User: What is the target, and where does the antibody sit on it?

Model: It is an archaeal acylphosphatase. The site consists mainly of β-strands, with a neighbouring loop and helix. All structures and binding effects here are computed, not measured.

User: These are the starting sequences.

Target: MILCKLIASGRVQGVNYRWFVRRQAVALGIRGYVKNLPDGTVEIVAEAESAEVMQKFKAAIARKAKDWGPLSASGGKGPLSVGQKVGPQVETLQTVHEAENKAPAYSSFEIAR

Antibody Fv: VH: QVQLVQSGAEVKKPGSSVKVSCKASGYTFTSHEINWVRQAPGQGLEWMGRVLLSSGTTDYAEKFKKRVTITADKSTSTAYMELSSLRSEDTAVYYCARIDDPYFAFAYWGQGTLVTVSS VL: EIVLTQSPDFQSVTPKEKVTITCSANSAISEIYWYQQKPDQSPKLWVHGKNKLASGVPSRFSGSGSGTDFTLTINSLEAEDAATYYCHHTQSVPLTFGGGTKVEIK

Predicted starting complex, target first:
């Protein structure tokens, strides 16, 4: 298993980023957790079957300015429309630690407190 | 069994450089990062820097950034720490350490290398 | 940079008495580690994940705390516990240590 500790910086708290990260993790079979830190960053511990899966996960969660807000009744076209919430914006995604663990350490991917 | 075996003690003159080796065994060398920590006589532990062996990324403490170089030789499973422009206050025991999983603590330490800087 | 401040710097304690060592961070951290070091030896991982004892560590040791404030406790001091104890984090670079707490037998 490939294990990483990641720190996401930018507009990553209060914008449903942790829920987005969990969705990407479940889709890719990633185990671990995502947690808000008091300094405004987000901590992600991810356990993947391979380095290829880990790279796909990092790419998916590092995307800039995805406006996931609902389409307005007025039919707005860009990522922003009247009444839409501002989405996550990851300025940096830093790999703080990397390891190859001998056995799975996590059974699921959770939002931790 | 994970082991980190360091090179022997050295006596150096001010202004010179030292290169300490750390040979890893008992695991796949590139699977975990190697950190360097020093301890001056009677003083606390001071983190100097590290190398992430899978990516080759290095990080250095600001205090050492201009004088330290951390490298690794994957073919010999050996990490190196080189400290240049030595001063008397660089007299210390230098340790290499490997993180554990899944907590990323420094679970494995080399035996330490005493570097004495004297005129 | 996360700065870890240990207190006290040094304690001299009668055998069987309780020892309390504190570690305070200047910003919140999710994981804290404790190391024991005896003279002329490498540090040994003692407690990890805040409150998990490393293999072979006696049950008289316990770790506690959260956020910015963490404690290592020895509930009944034994002679072999005389050592210096360090707190440590690996949350972000630089991976700093506390200044150490030396525990001696009175």
């Amino acid at each position: 298993m490939i294990l990483c500790k990641l720190i996401a910086s930018g507009r990553v708290q209060g914008v449903n980023y942790r829920w987005f990260v969990r969705r990407q993790a479940v889709a890719l079979g990633i185990r671990g957790y995502v947690k808000n830190l008091p300094d405004g960053t987000v901590e992600i511990v991810a356990e993947a079957e391979s380095a290829e899966v880990m790279q796909k996960f990092k790419a998916a969660i590092a995307r800039k300015a995805k406006d996931w807000g609902p389409l307005s009744a007025s039919g707005g076209k860009g990522p922003l429309s009247v009444g839409q919430k501002v989405g996550p914006q990851v300025e940096t995604l830093q790999t703080v630690h990397e390891a190859e663990n001998k056995a799975p350490a996590y059974s699921s991917f959770e939002i931790a407190r | 069994q994970v082991q980190l075996v360091q090179s022997g003690a050295e006596v150096k003159k001010p202004g010179s450089s030292v290169k300490v080796s750390c040979k890893a065994s008992g695991y796949t060398f590139t699977s975990h990062e190697i950190n360097w920590v020093r301890q001056a006589p009677g003083q606390g532990l001071e983190w100097m820097g590290r190398v992430l062996l899978s990516s080759g990324t290095t990080d250095y403490a600001e205090k050492f950034k201009k004088r330290v170089t951390i490298t690794a030789d994957k073919s010999t499973s050996t990490a190196y720490m080189e400290l240049s422009s030595l001063r008397s206050e660089d007299t210390a025991v230098y340790y290499c350490a490997r993180i554990d999983d899944p907590y990323f603590a420094f679970a494995y330490w080399g035996q330490g290398t005493l570097v004495t800087v004297s005129s | 940079e996360i700065v870890l401040t240990q207190s006290p710097d040094f304690q001299s304690v009668t055998p069987k008495e309780k020892v309390t060592i504190t570690c305070s961070a200047n910003s919140a951290i999710s994981e804290i580690y404790w190391y024991q070091q005896k003279p002329d030896q490498s540090p040994k991982l003692w407690v990890h994940g805040k409150n998990k004892l490393a293999s072979g560590v006696p049950s008289r040791f316990s770790g506690s705390g959260s956020g910015t404030d963490f404690t290592l406790t020895i509930n009944s001091l034994e002679a072999e516990d005389a050592a210096t104890y360090y707190c440590h984090h690996t949350q972000s670079v630089p991976l700093t240590f506390g200044g150490g707490t030396k525990v001696e037998i009175k």

I mark heavy-chain residues H: and light-chain residues L:, leave target residues unprefixed, and number each chain sequentially. Would H:Glu33→Gly + H:Asp101→Gly make predicted binding worse or better?

Model: Better, so this becomes the working design. In CDR-H1, H:Glu33 gives up its hydrogen bond and packing with His97. In CDR-H3, H:Asp101 rests against Asn101, which glycine only grazes. Meanwhile H:Ser31 and H:His32 form new contacts with Ala99 and Glu100. Shedding two carboxylates may ease the approach to this acidic stretch.

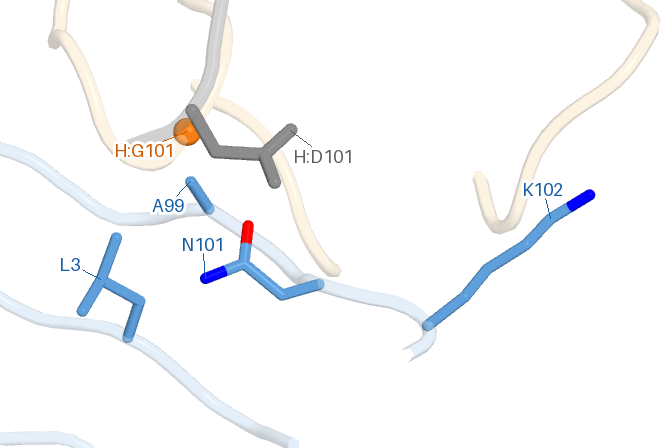
H:Asp101→Gly near Leu3, Ala99 and Asn101, with the old side chain gray, the new one orange and target residues blue. Throughout, dashed lines are the polar contacts of just the one model drawn; the description keeps to bonds found in a majority of the models.

User: Does H:His32→Tyr + H:Ile99→Gln give the target a stronger predicted partner than the working design?

Model: No, a far weaker one, with no reliable pose. In the working design, H:His32 lies against Ala99 and Glu100, and H:Ile99 of CDR-H3 against His97. A larger ring or a polar replacement for isoleucine could spoil that fit.

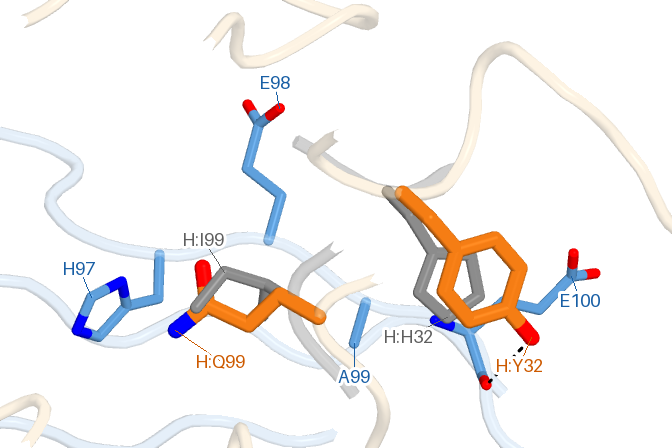
H:His32→Tyr + H:Ile99→Gln beside His97, Ala99 and Glu100.

User: Is H:Leu52→Ser + H:Leu53→Met a predicted gain, a loss or neutral?

Model: A loss. In CDR-H2, H:Leu52 trades packing on Thr95 and Glu98 for a hydrogen bond to Glu98, while H:Met53 keeps the backbone bond there. H:Ser54 gains a bond to Glu98, but H:Ser55 lets go. The new polar contacts apparently fail to repay what is lost.

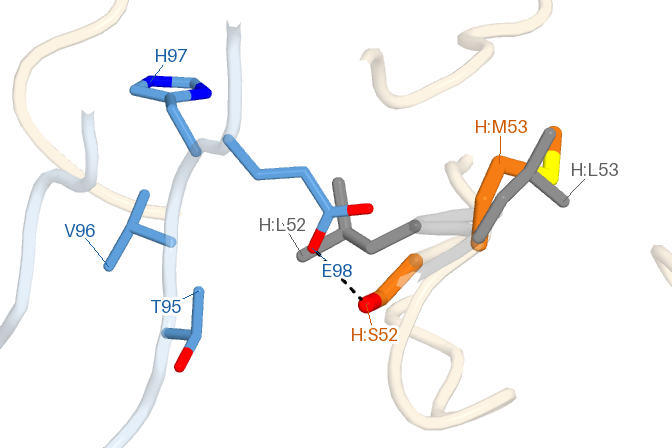
H:Leu52→Ser + H:Leu53→Met beside Thr95 and Glu98.

User: How is H:Ser55→Ile + H:Phe104→Pro expected to fare?

Model: Far worse, and the complex cannot be placed with confidence. H:Ser55 bonds to Glu98 through both backbone and hydroxyl, and isoleucine has no hydroxyl. Proline probably cannot replace the CDR-H3 ring of H:Phe104, which covers Leu3, Lys5, Val45 and His97.

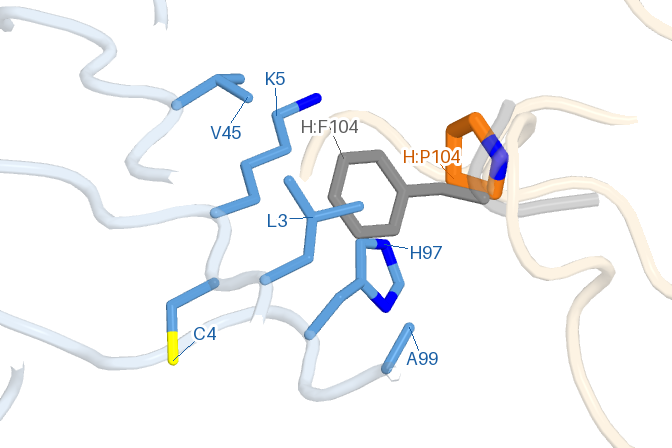
H:Phe104→Pro, overlaid on the earlier design's pose, near Leu3, Lys5, Val45 and His97.

User: Is predicted binding better after H:His32→Tyr + H:Leu52→Lys, or not?

Model: It is much worse, again without a trustworthy pose. Lysine might seem suited to Glu98, but it replaces a leucine that packs against both that residue and Thr95. H:Tyr32 now appears in two poor candidates, making it a suspect, though it is never tested alone.

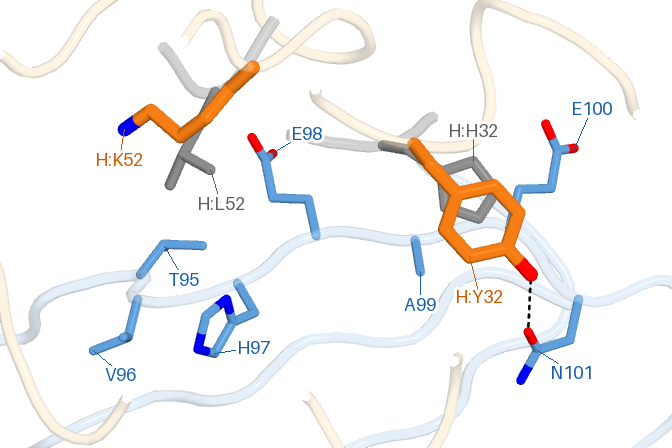
H:His32→Tyr + H:Leu52→Lys along the stretch from Thr95 to Asn101.

User: Would H:Phe104→Gly + L:Thr90→Leu weaken or strengthen binding in the model?

Model: Weaken it greatly, leaving the arrangement uncertain. Glycine removes the whole ring that covers Leu3, Lys5 and Val45. In CDR-L3, L:Thr90 makes a backbone hydrogen bond with His97, and a bulkier leucine may fit poorly there.

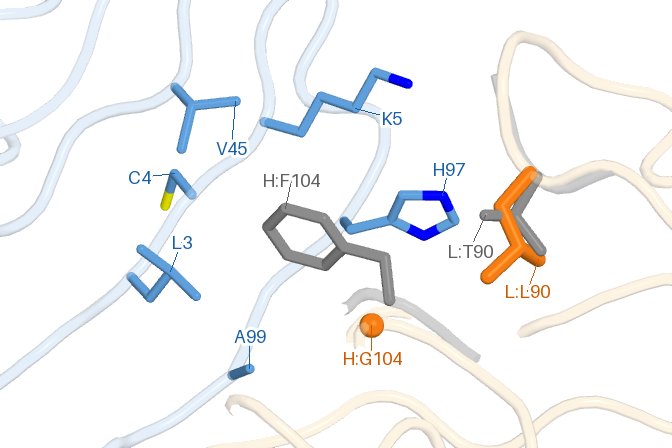
H:Phe104→Gly + L:Thr90→Leu, overlaid on the earlier design's pose, near Leu3, Lys5, Val45 and His97.

User: Does H:Ile99→Tyr + H:Phe104→Leu make a stronger partner, as computed?

Model: No, a much weaker one, with no dependable pose. Both original residues pack against His97. Tyrosine may crowd it, while leucine stays hydrophobic but lacks phenylalanine's broad, flat face.

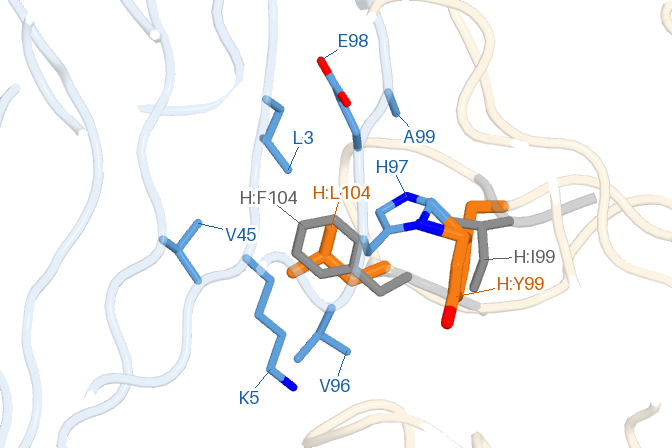
H:Ile99→Tyr + H:Phe104→Leu near Leu3, Lys5, Val45 and His97.

User: Label the prediction for H:Pro102→Glu + L:Ser30→Gly as gain, loss or neutral.

Model: A large loss, with the pose unresolved. H:Pro102 leans on Ala105, and L:Ser30 of CDR-L1 only brushes Lys35 and Glu43. Such modest contacts do not explain the drop, although losing proline could loosen CDR-H3.

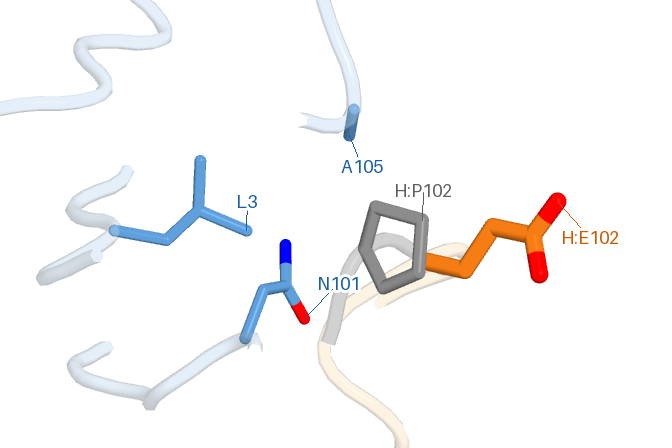
H:Pro102→Glu near Leu3, Asn101 and Ala105.

User: How does L:Ala28→Tyr + L:Thr90→Asp compare with the working design in the predictions?

Model: It fares better, and both mutations carry forward. In CDR-L1, L:Ala28 reaches only Pro38, whereas tyrosine also covers Leu37. L:Asp90 forms a salt bridge with Lys5, and its side chain hydrogen-bonds to His97 in place of threonine's backbone bond. Broader packing and the charge pair could both contribute.

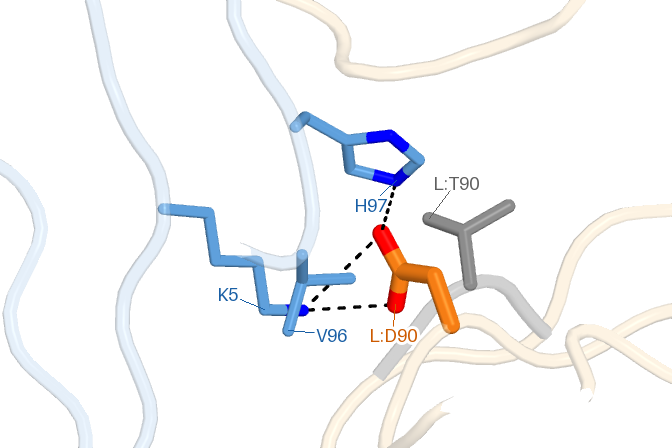
L:Thr90→Asp beside Lys5, Val96 and His97.

User: Is binding expected to improve after H:Arg50→Ile + H:Pro102→Ile?

Model: No, it falls sharply, and no convincing pose emerges. H:Arg50 of CDR-H2 hydrogen-bonds to the backbone of Thr95 and Val96, which isoleucine's side chain cannot do. H:Pro102 has only glancing contacts by now, but may still shape its loop.

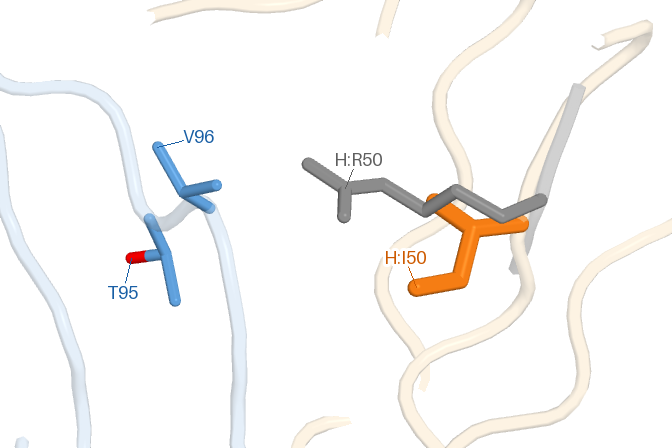
H:Arg50→Ile beside Thr95 and Val96.

User: Would H:Phe104→Trp + L:Ser30→Lys make the modelled binding worse or better?

Model: Better, making this the working design. Tryptophan keeps the aromatic packing on Leu3, Cys4, Lys5 and His97, though not Val45. L:Ser30 hydrogen-bonds to Glu43, whereas lysine forms a salt bridge with it and bonds to Tyr33. Those additions may outweigh the repulsion from nearby Lys35, but neither mutation can be credited alone.

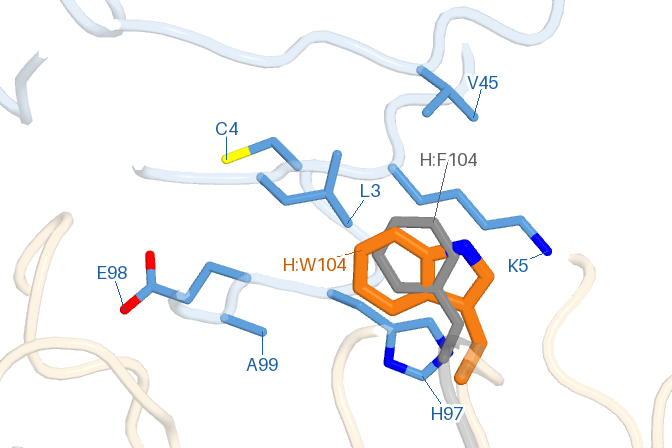
H:Phe104→Trp among Leu3, Cys4, Lys5, Val45 and His97.

User: Is H:Gly101→Tyr + L:Lys30→Asp predicted to give the target a stronger partner?

Model: No, a far weaker one. Where glycine makes little contact, H:Tyr101 packs against Leu3, Asn101 and Ala105 and bonds to Tyr106. L:Asp30 pairs with Lys35, but loses the Tyr33 bond and faces Glu43 with like charge. Glu43 may be the more important charge to match, or tyrosine may strain CDR-H3.

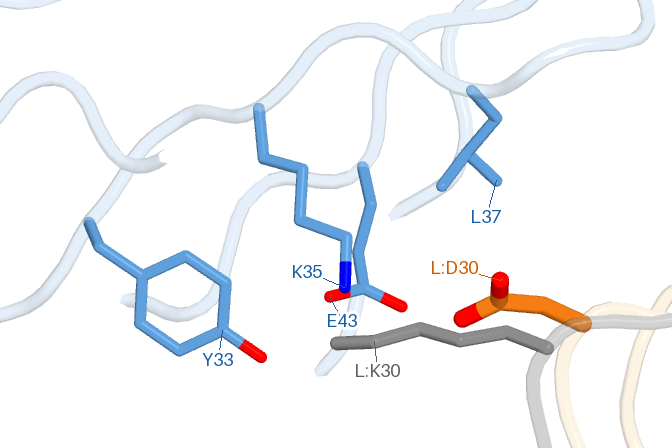
L:Lys30→Asp near Tyr33, Lys35, Leu37 and Glu43.

User: Gain, loss or neutral for H:Ser54→His + H:Gly101→Asp, as computed?

Model: A loss. Histidine keeps serine's backbone bond to Glu98 and adds packing on Ile2, Glu98 and Glu100, while the restored aspartate contacts little. However, H:Thr28 and H:His32 lose their hold on Glu100, which a new backbone bond from H:Ser31 apparently does not offset.

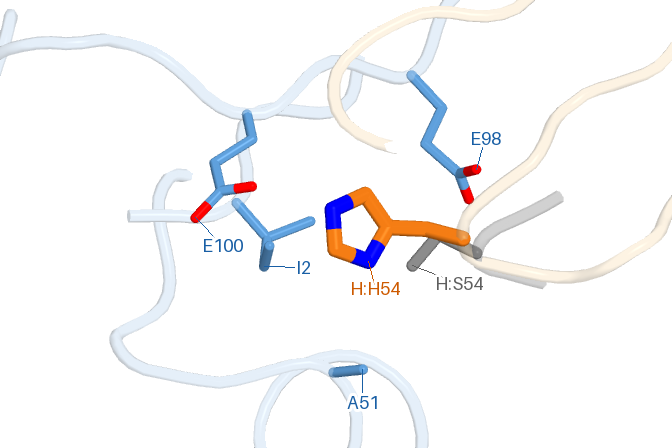
H:Ser54→His near Ile2, Glu98 and Glu100.

User: How does H:Ser31→Asp + L:Tyr28→Thr fare in the model?

Model: Much worse. H:Ser31 rests against Glu100, so aspartate puts two negative charges together, despite adding a backbone bond. Threonine keeps Pro38 but gives up tyrosine's reach to Leu37 and Asp39. Both repulsion and lost packing are plausible causes.

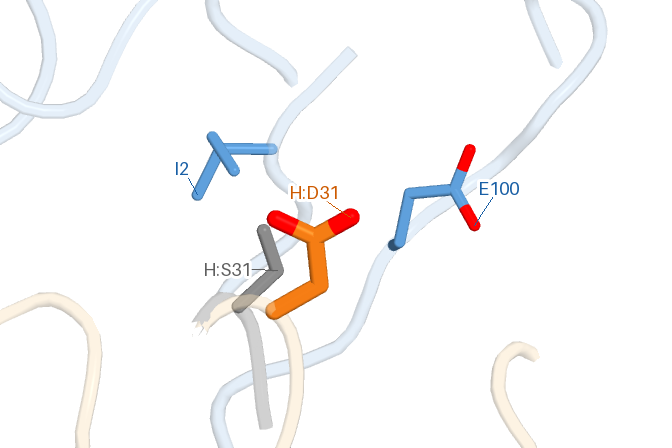
H:Ser31→Asp near Ile2 and Glu100.

User: Is predicted binding better after H:Arg50→Asn + H:Ser54→Tyr?

Model: No, it is far worse. Asparagine seems too short to reproduce arginine's bonds to the Thr95 and Val96 backbone. H:Tyr54 adds packing on Ile2, Ala51 and Glu98, but H:Thr28 and H:His32 again lose Glu100. As this also happens with histidine, a ring here may displace CDR-H1.

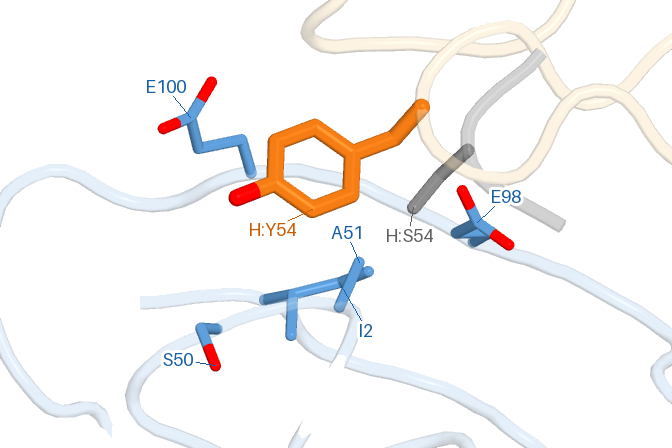
H:Ser54→Tyr near Ile2, Ala51, Glu98 and Glu100.

User: Which design comes out best overall?

Model: The one carrying H:Glu33→Gly + H:Asp101→Gly + H:Phe104→Trp + L:Ala28→Tyr + L:Ser30→Lys + L:Thr90→Asp. It is predicted to bind far better than the starting antibody, and its interface is modelled with confidence.

Final sequence: VH: QVQLVQSGAEVKKPGSSVKVSCKASGYTFTSHGINWVRQAPGQGLEWMGRVLLSSGTTDYAEKFKKRVTITADKSTSTAYMELSSLRSEDTAVYYCARIDGPYWAFAYWGQGTLVTVSS VL: EIVLTQSPDFQSVTPKEKVTITCSANSYIKEIYWYQQKPDQSPKLWVHGKNKLASGVPSRFSGSGSGTDFTLTINSLEAEDAATYYCHHDQSVPLTFGGGTKVEIK

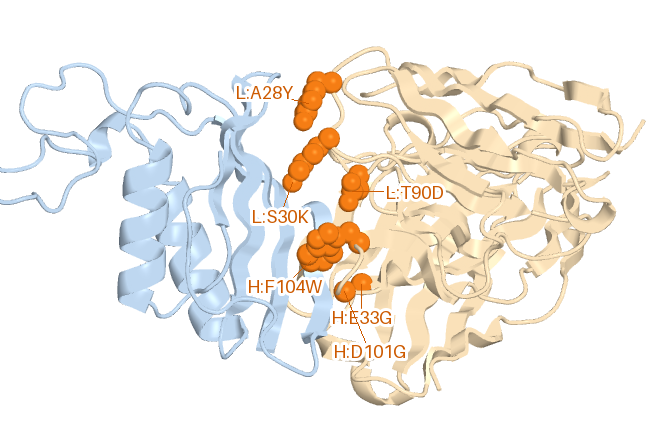
The whole final complex, with the target pale blue, the binder pale orange and side chains that differ from the start as orange spheres.

User: What does this target want from a binder?

Model: Mutations come in pairs, so single-position preferences are inferences. The predictions favor a close hold on the strand from Gln94 to Glu100. H:Arg50 supplies a long hydrogen-bond donor for its backbone, and H:Leu52 and H:Ile99 supply hydrophobic packing. Small serines at H:54 and H:55 engage Glu98, while H:Thr28, H:Ser31 and H:His32 surround Glu100.

They also favor an aromatic ring at H:104 over Leu3, Cys4, Lys5 and His97, and another at L:28 over Leu37 and Pro38. The preferred charges are negative at L:90, opposite Lys5, and positive at L:30, opposite Glu43. Glycine suits H:33 and H:101, and proline is best kept at H:102.

The predictions argue against acids facing Glu43 or Glu100, tyrosine at H:32, rings at H:54, shorter side chains at H:50 and non-aromatic ones at H:104. Extra contacts appear to offer little when they cost the hold on Glu98 or Glu100.